# Side-chain changes in a nanobody against a peptidylprolyl isomerase

The target is a peptidylprolyl isomerase from Opisthokonta.

Target sequence: MRFFTLFSVALTSLLSTSALAAEEVKPNGLKIEVTHEVKCNRPTKNGDNIEMHYSGYLLDGTKFDASYDRGSPLTFKLGTGRVIKGWDQGLQDMCIGEKRKLTIPPSLAYGQRAVGPIPAGSTLVFDTELVAISGVPKEDL

Starting nanobody sequence: QVQLQESGGGLVQAGGSLRLSCAASGNPSAGDAAGWYRQAPGKEREFVAAIFSLDRTSYADSVKGRFTISRDNAKNTVYLQMNSLKPEDTAVYYCASIMLNYWGQGTQVTVSS

A model of the two together, with the target as the first chain:
């Protein structure tokens, strides 16, 4: 009868940690869903020059753009306002080869400004894939 | 660091035509989604035309059938052919990257009656 209480506490702690890994909704409304997990020693951080594949959609599923259709990823410096705020926030701490689905409210996208087929006040959905971080070797794990 | 430079603006009579050019340097943003915007004095900047992957295009209703966006990827250049110009088309025209926060300095288009 002395073995049951210590084992239960340790198992509960491990399960709680695992339950938080797949999806995050930030207080500002940014939703981040890891759709293909990759473990790495050197994830993205502010100031990195990164190469990102993406497909961009309206909430109704209309695709407005995709880097895959051009055959080359988008290259930019992360965390510096080169892209919409939802990307600068949602692509942090990301491993090469990882995929994320970002659901981005208008305040973190284009706001009340219409942009081509993107109406004013649009929530946007992006499927993203981290292709490379400049100066960071691809990990073979 | 992408740099966008517009050219081809000027003074033209109503019913006339102009072709604007937007040359991109630095990152290859000319292959990325690009667009034209315009701002008349005292008005907000408004969307004119955009070109996306697979050369899909989108136009503001006020310019459909008169303006044509195109690009030459070999030259990293996006074009706006403006036909049947009207005095209400008078504005500063800006080239921009849709996905990256890069803007040109603008080129003045003035359409006289």
């Amino acid at each position: 009868m002395r073995f049951f209480t210590l084992f239960s506490v340790a198992l509960t702690s491990l399960l709680s940690t695992s339950a938080l890994a797949a999806e995050e909704v930030k207080p500002n409304g940014l939703k981040i869903e890891v759709t293909h997990e990759v473990k790495c020693n050197r994830p993205t951080k502010n100031g990195d020059n990164i190469e990102m594949h993406y497909s961009g959609y309206l909430l109704d599923g209309t695709k407005f753009d995709a880097s895959y259709d051009r055959g080359s990823p988008l290259t930019f410096k992360l965390g510096t306002g080169r892209v919409i705020k939802g990307w600068d926030q949602g692509l942090q701490d990301m491993c090469i080869g990882e995929k994320r689905k970002l659901t981005i409210p208008p305040s973190l996208a284009y706001g009340q400004r219409a942009v081509g087929p993107i109406p004013a006040g649009s929530t946007l959905v992006f499927d993203t894939e981290l292709v490379a971080i400049s100066g960071v070797p691809k990990e073979d794990l | 660091q992408v740099q966008l430079q517009e050219s081809g603006g000027g003074l033209v009579q109503a019913g006339g035509s102009l072709r604007l050019s937007c040359a991109a340097s630095g990152n290859p943003s000319a292959g990325d989604a690009a667009g034209w915007y315009r701002q008349a004095p005292g008005k907000e900047r408004e969307f004119v035309a955009a070109i996306f992957s697979l050369d899909r295009t989108s136009y503001a209703d006020s310019v459909k059938g008169r303006f044509t966006i195109s690009r030459d990827n070999a030259k990293n250049t996006v074009y706006l052919q403006m036909n049947s110009l009207k005095p209400e088309d008078t504005a500063v025209y800006y080239c921009a990257s849709i996905m990256l926060n890069y803007w040109g300095q603008g080129t003045q288009v003035t359409v006289s009656s």

All structures and binding outcomes described here are computed predictions, not measurements.

## Arg56 to Lys and Met99 to Ile

The starting nanobody is the first baseline. Its Arg56, in CDR2, hydrogen-bonds to the backbone of target Lys63 and forms a salt bridge with target Asp69. Its Met99, in CDR3, nestles among target Tyr54, Leu74, Trp87 and Phe126. On this prediction, Lys56 and Ile99 would make binding far weaker.

Lys56 loses both polar interactions, Ile99 falls short of Phe126, and binder Ser53 loses its hydrogen bond to Asp69. Lysine probably cannot reproduce the bonding of arginine's broad guanidinium group, although the paired changes obscure the cause.

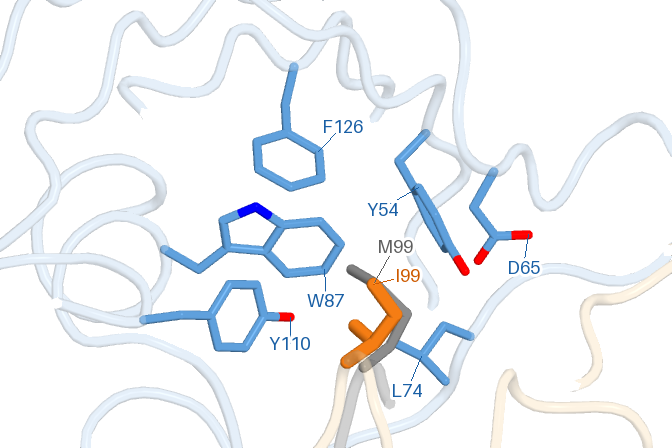
Met99 to Ile near target Tyr54, Trp87 and Phe126, with the old side chain gray, the new one orange and target residues blue. The close-ups each come from a single predicted structure, whose polar contacts are dashed; the text counts only contacts that most of the models share.

## Asp32 to Gly and Asn101 to Gly

Asp32, in CDR1, forms a salt bridge with target Arg70 and touches target Leu74, while Asn101, in CDR3, pairs backbone to backbone with target Arg82. Glycine at both binder positions is expected to lower affinity sharply.

No reliable bound arrangement emerges. Removing these side chains may both sacrifice contacts and loosen the loops.

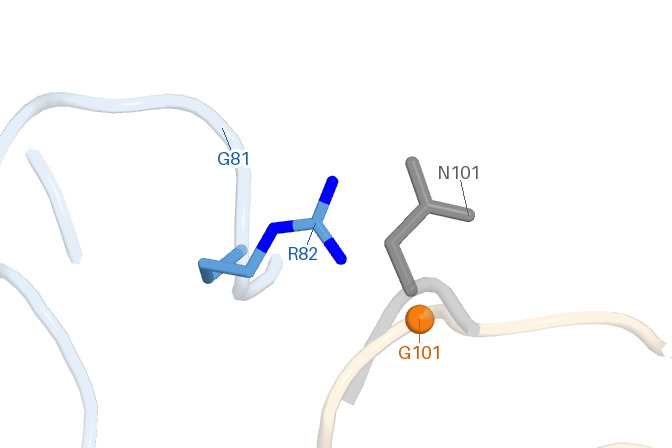
Asn101 to Gly, overlaid on the earlier design's pose beside target Gly81 and Arg82.

## Arg56 to Ser and Asn101 to Tyr

This candidate alters binder Arg56, which engages target Lys63 and Asp69, and binder Asn101, which lies against target Arg82. In the Ser56 and Tyr101 variant, predicted recognition of the target is far poorer.

The complex is too uncertain to assign contacts. Serine is presumably too short to replace arginine, and tyrosine may be awkwardly bulky.

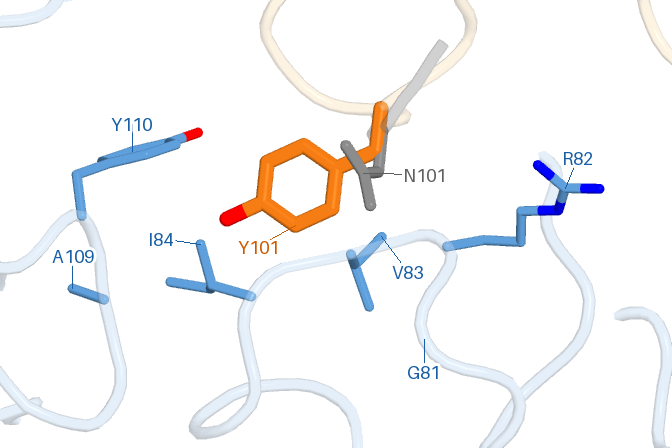
Asn101 to Tyr near target Arg82, Val83, Ile84 and Tyr110.

## Gly31 to Asn and Phe52 to Trp

Gly31, in CDR1, grazes target Arg70, and Phe52, in CDR2, rests on target Asp65 and Pro117. On this prediction, Asn31 and Trp52 would make binding little different, so the baseline stands.

Trp52 additionally reaches target Phe64 and Val115, while Asn31 finds no stable partner. Binder Asn27 and Ser29 gain hydrogen bonds to the target backbone, but Ser53 loses its bond to target Asp69. The added contacts bring no evident net benefit.

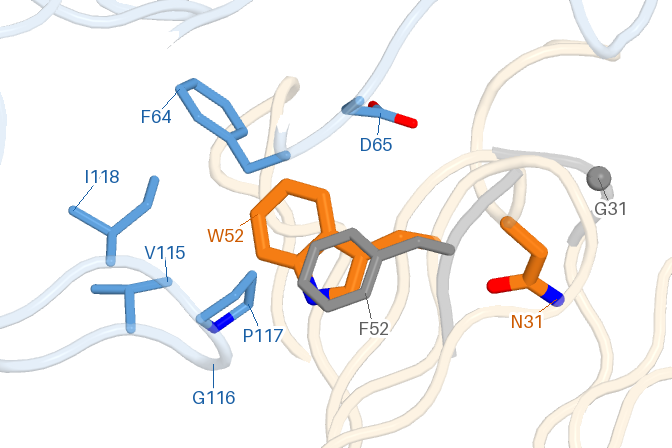
Phe52 to Trp and Gly31 to Asn, with target Phe64, Asp65, Val115 and Pro117.

## Arg56 to Glu and Ile98 to Leu

Binder Arg56 pairs with target Asp69. Ile98, in CDR3, contacts target Val115 and bonds through its backbone to target Tyr110. Glu56 with Leu98 in the binder is expected to lower affinity greatly.

The nanobody cannot be placed with confidence. Glutamate cannot donate arginine's hydrogen bonds and may be repelled by Asp69; leucine's share in the loss is unknown.

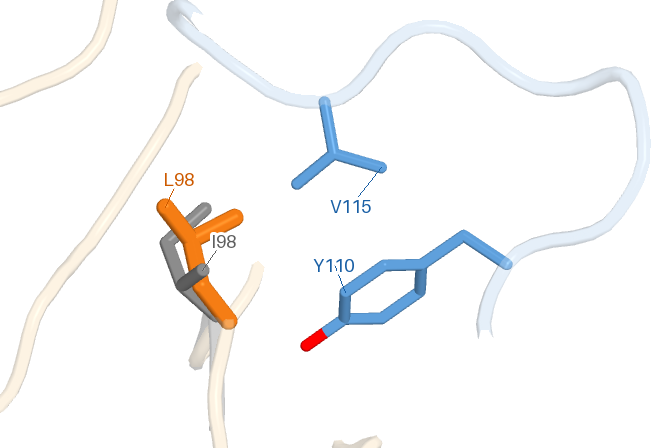
Ile98 to Leu beside target Tyr110 and Val115.

## Asn27 to Leu and Tyr102 to His

Asn27, in CDR1, brushes target Thr75, and Tyr102, in CDR3, leans on target Arg82. In the Leu27 and His102 variant, modelled recognition is poorer, and the starting design remains the baseline.

Leu27 makes no lasting contact, and His102 only skims Arg82. The smaller ring plausibly offers the arginine less surface.

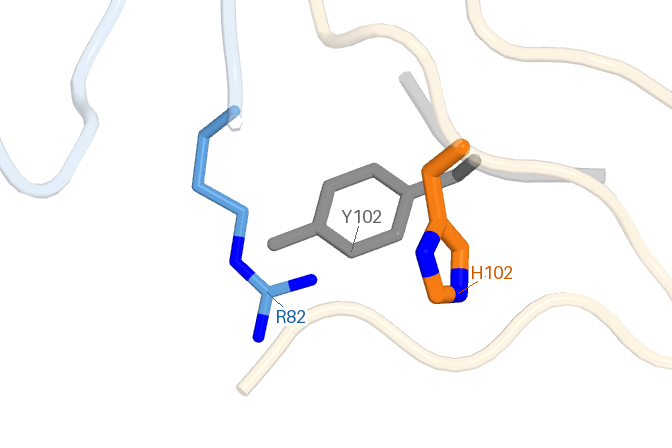
Tyr102 to His beside target Arg82.

## Ser29 to Gln and Leu54 to Gly

Ser29, in CDR1, has no consistent partner, while Leu54, in CDR2, presses against target Asp69. On this prediction, Gln29 and Gly54 would make binding stronger, and both enter the baseline.

Gln29 lies against target Thr75 and hydrogen-bonds to its backbone, while Gly54 largely withdraws from Asp69. Binder Ser53 switches its hydrogen bond from Asp69 to target Arg70, and binder Tyr102 gains one to target Arg82. Glutamine's reach may help, as may removing a greasy group from beside a carboxylate.

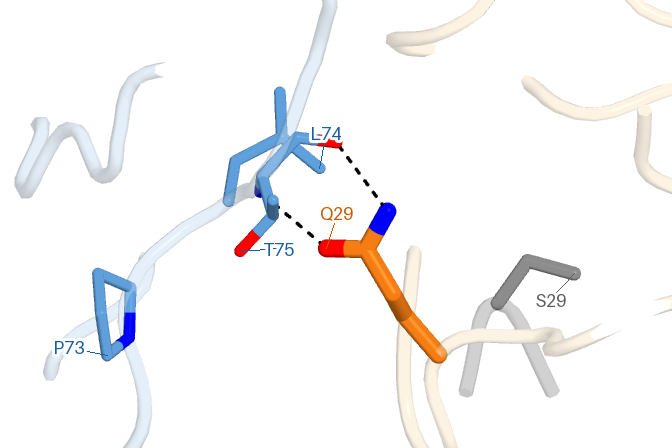
Ser29 to Gln near target Pro73, Leu74 and Thr75.

## Ala30 to Val and Asp32 to Tyr

Both CDR1 residues meet target Arg70, Ala30 marginally and Asp32 through its salt bridge. Val30 with Tyr32 in the binder is expected to lower affinity substantially.

Val30 has no steady contact, and Tyr32 merely rests against Arg70. Binder Arg56 loses a bond to the backbone of target Phe64, and binder Met99 leaves target Leu74. The large ring seems to remove a polar interaction and disturb other parts of the interface.

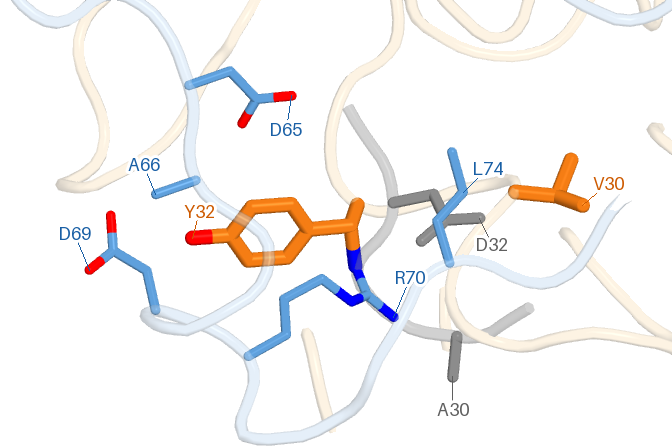
Asp32 to Tyr and Ala30 to Val near target Asp69, Arg70 and Leu74.

## Asp32 to Tyr and Asn101 to Leu

In the baseline, Asp32 pairs with target Arg70 and Asn101 bonds to target Arg82. In the Tyr32 and Leu101 variant, predicted recognition is much poorer.

The salt bridge disappears again, as does binder Met99's contact with target Leu74. Leu101 keeps the backbone pairing with Arg82 and adds target Val83. Tyr32, shared with the previous candidate, is the likelier cause.

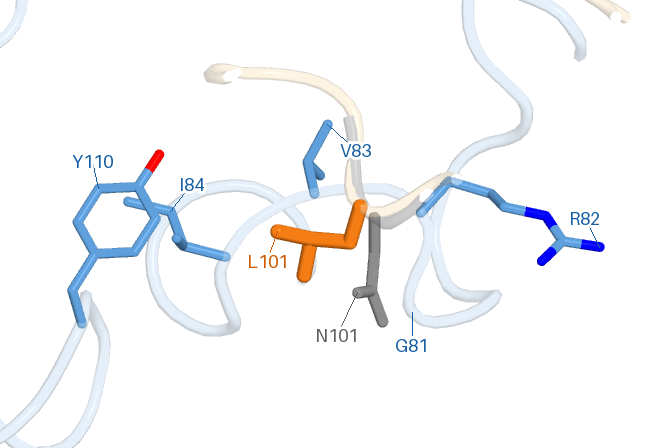
Asn101 to Leu near target Arg82, Val83 and Ile84.

## Gly54 to Ala and Leu100 to Val

Binder Gly54 scarcely reaches target Asp69, and Leu100, in CDR3, sits against target Leu74. On this prediction, Ala54 and Val100 would make binding far weaker.

Ala54 stays marginal, while Val100 touches target Leu74, Phe76 and Arg82. Binder Ser53 gains a bond to the backbone of target Ala66, and binder Tyr102 loses its bond to Arg82. These contacts do not readily explain so large a loss.

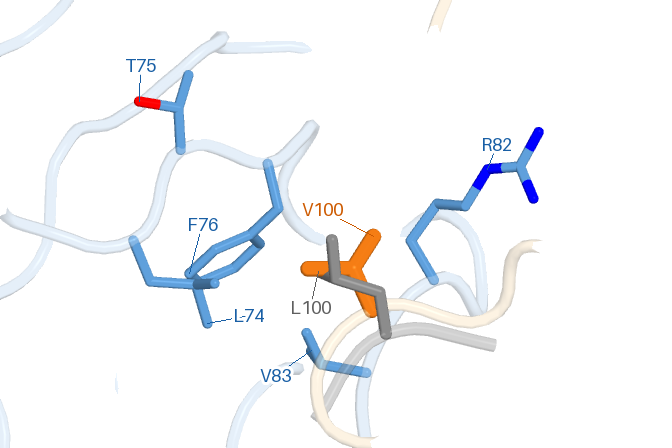
Leu100 to Val among target Leu74, Phe76 and Arg82.

## Gly54 to Asp and Asn101 to Gln

Binder Gly54 lies at the fringe of target Asp69, and binder Asn101 holds target Arg82. Asp54 with Gln101 in the binder is expected to raise affinity, and this candidate becomes the baseline.

Gln101 retains the backbone pairing and extends to target Val83. Asp54 contacts Asp69, bringing like charges together. The longer glutamine may outweigh that repulsion, though neither change is tested alone.

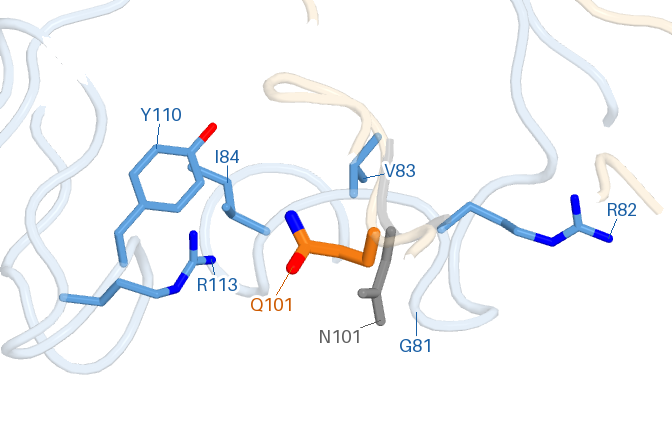
Asn101 to Gln near target Arg82, Val83 and Tyr110.

## Phe52 to Met and Asp54 to Gly

Binder Phe52 contacts target Asp65 and Pro117, while binder Asp54 adjoins target Asp69. In the Met52 and Gly54 variant, computed recognition is better, and both changes are carried forward.

Met52 keeps the same partners, and Gly54 hardly meets Asp69. Relief of charge repulsion is a plausible reason, and flexible methionine may also fit more comfortably than a rigid ring.

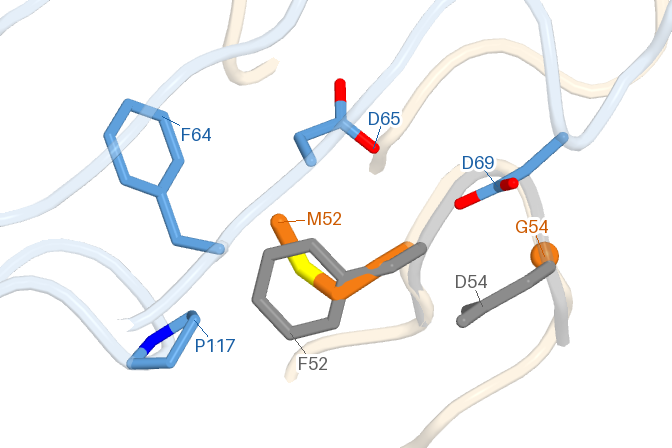
Phe52 to Met and Asp54 to Gly near target Asp65, Asp69 and Pro117.

## Gly31 to Asp and Arg56 to Phe

Binder Gly31 lightly touches target Arg70, and binder Arg56 now bonds to the backbones of target Lys63 and Phe64. On this prediction, Asp31 and Phe56 would make binding much weaker.

Asp31 finds no steady partner, and Phe56 settles on target Pro117. Every replacement of Arg56 accompanies a large predicted loss, suggesting that its bonds to the target backbone matter.

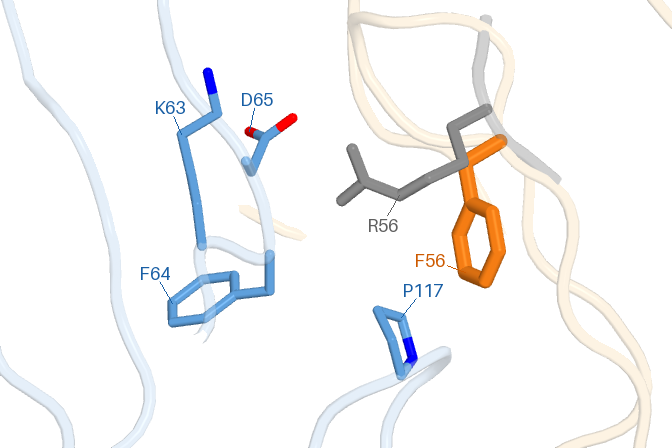
Arg56 to Phe near target Lys63, Phe64 and Pro117.

## Met99 to Ile and Gln101 to Leu

Binder Met99 occupies the pocket formed by target Tyr54, Leu74, Trp87 and Phe126, and binder Gln101 contacts target Arg82 and Val83. Ile99 with Leu101 is expected to leave affinity roughly intact, and the baseline is kept.

Ile99 loses only Phe126, while Leu101 preserves glutamine's contacts. This tolerance suggests that Lys56 and Tyr32 drove the earlier losses involving these residues, although the baselines differ.

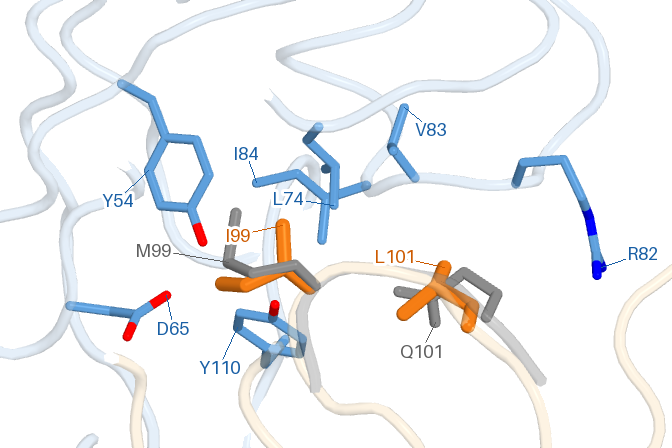
Met99 to Ile and Gln101 to Leu with target Tyr54, Leu74, Arg82 and Val83.

## Asp32 to Asn and Gly54 to Ala

Binder Asp32 forms its salt bridge with target Arg70, and binder Gly54 grazes target Asp69. In the Asn32 and Ala54 variant, predicted recognition is essentially intact; neither change is adopted.

Asn32 hydrogen-bonds to Arg70, so a compact polar group may suffice without a charge. Ala54 rests on Asp69, and its apparent tolerance points to Val100 as the earlier liability.

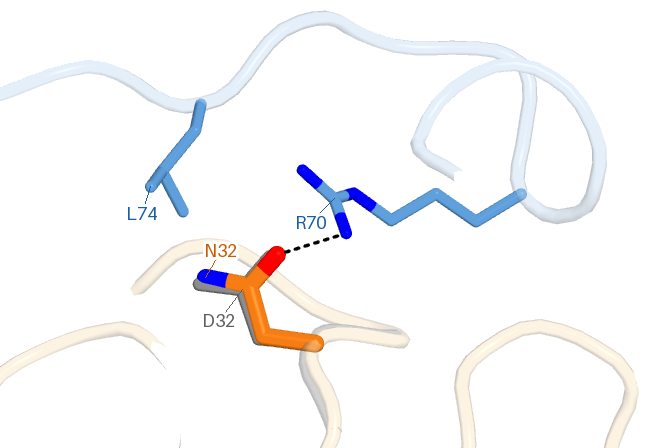
Asp32 to Asn beside target Arg70 and Leu74.

## Gln29 to Tyr and Leu100 to Glu

Binder Gln29 bonds to the backbone of target Thr75, and binder Leu100 contacts target Leu74. On this prediction, Tyr29 and Glu100 would make binding far weaker.

No dependable complex results. Placing a carboxylate against a hydrophobic surface is probably costly, and tyrosine may forfeit glutamine's hydrogen bond.

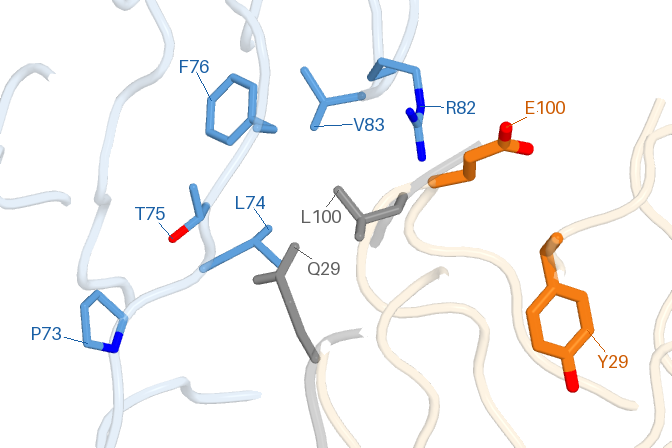
Leu100 to Glu and Gln29 to Tyr near target Leu74, Thr75 and Phe76.

## The final design and what the target favors

The best design overall carries Ser29 to Gln, Phe52 to Met, Leu54 to Gly and Asn101 to Gln. It is predicted to bind far better than the starting nanobody, with a confidently modelled interface.

Final sequence: QVQLQESGGGLVQAGGSLRLSCAASGNPQAGDAAGWYRQAPGKEREFVAAIMSGDRTSYADSVKGRFTISRDNAKNTVYLQMNSLKPEDTAVYYCASIMLQYWGQGTQVTVSS

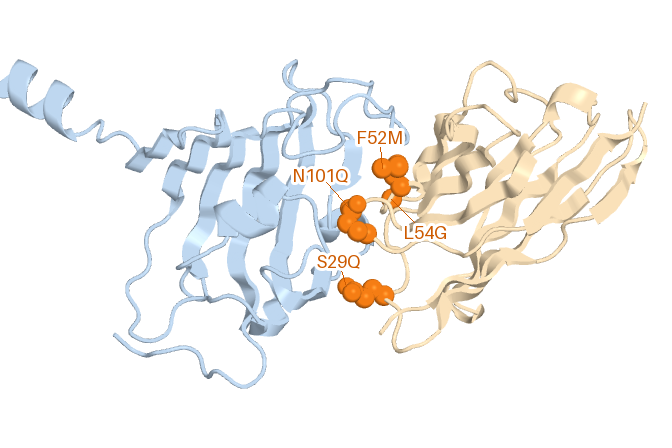
The final complex, with the target pale blue, the binder pale orange and side chains that differ from the start as orange spheres.

Because changes come in pairs, individual preferences remain inferences. In CDR3, the predictions favor hydrophobic side chains: Ile98 against target Val115, methionine or isoleucine at 99 in the aromatic pocket, and Leu100 against target Leu74. They also favor glutamine or leucine at 101, reaching target Val83 while keeping the backbone pairing with target Arg82, and Tyr102 alongside that arginine.

In CDR1 and CDR2, they favor polar anchors: Gln29 at the backbone of target Thr75, aspartate or asparagine at 32 facing target Arg70, and Arg56 at the backbones of target Lys63 and Phe64. Methionine suits binder position 52, and glycine or alanine suits 54. Binder Ser53 bonds to target Asp65 and Arg70, and framework Phe47 touches target Gly116, but neither is varied.

The predictions argue against replacing Arg56, placing glycine or tyrosine at 32, and shortening or charging Leu100. Less directly, they disfavor glycine or tyrosine at 101 and histidine at 102.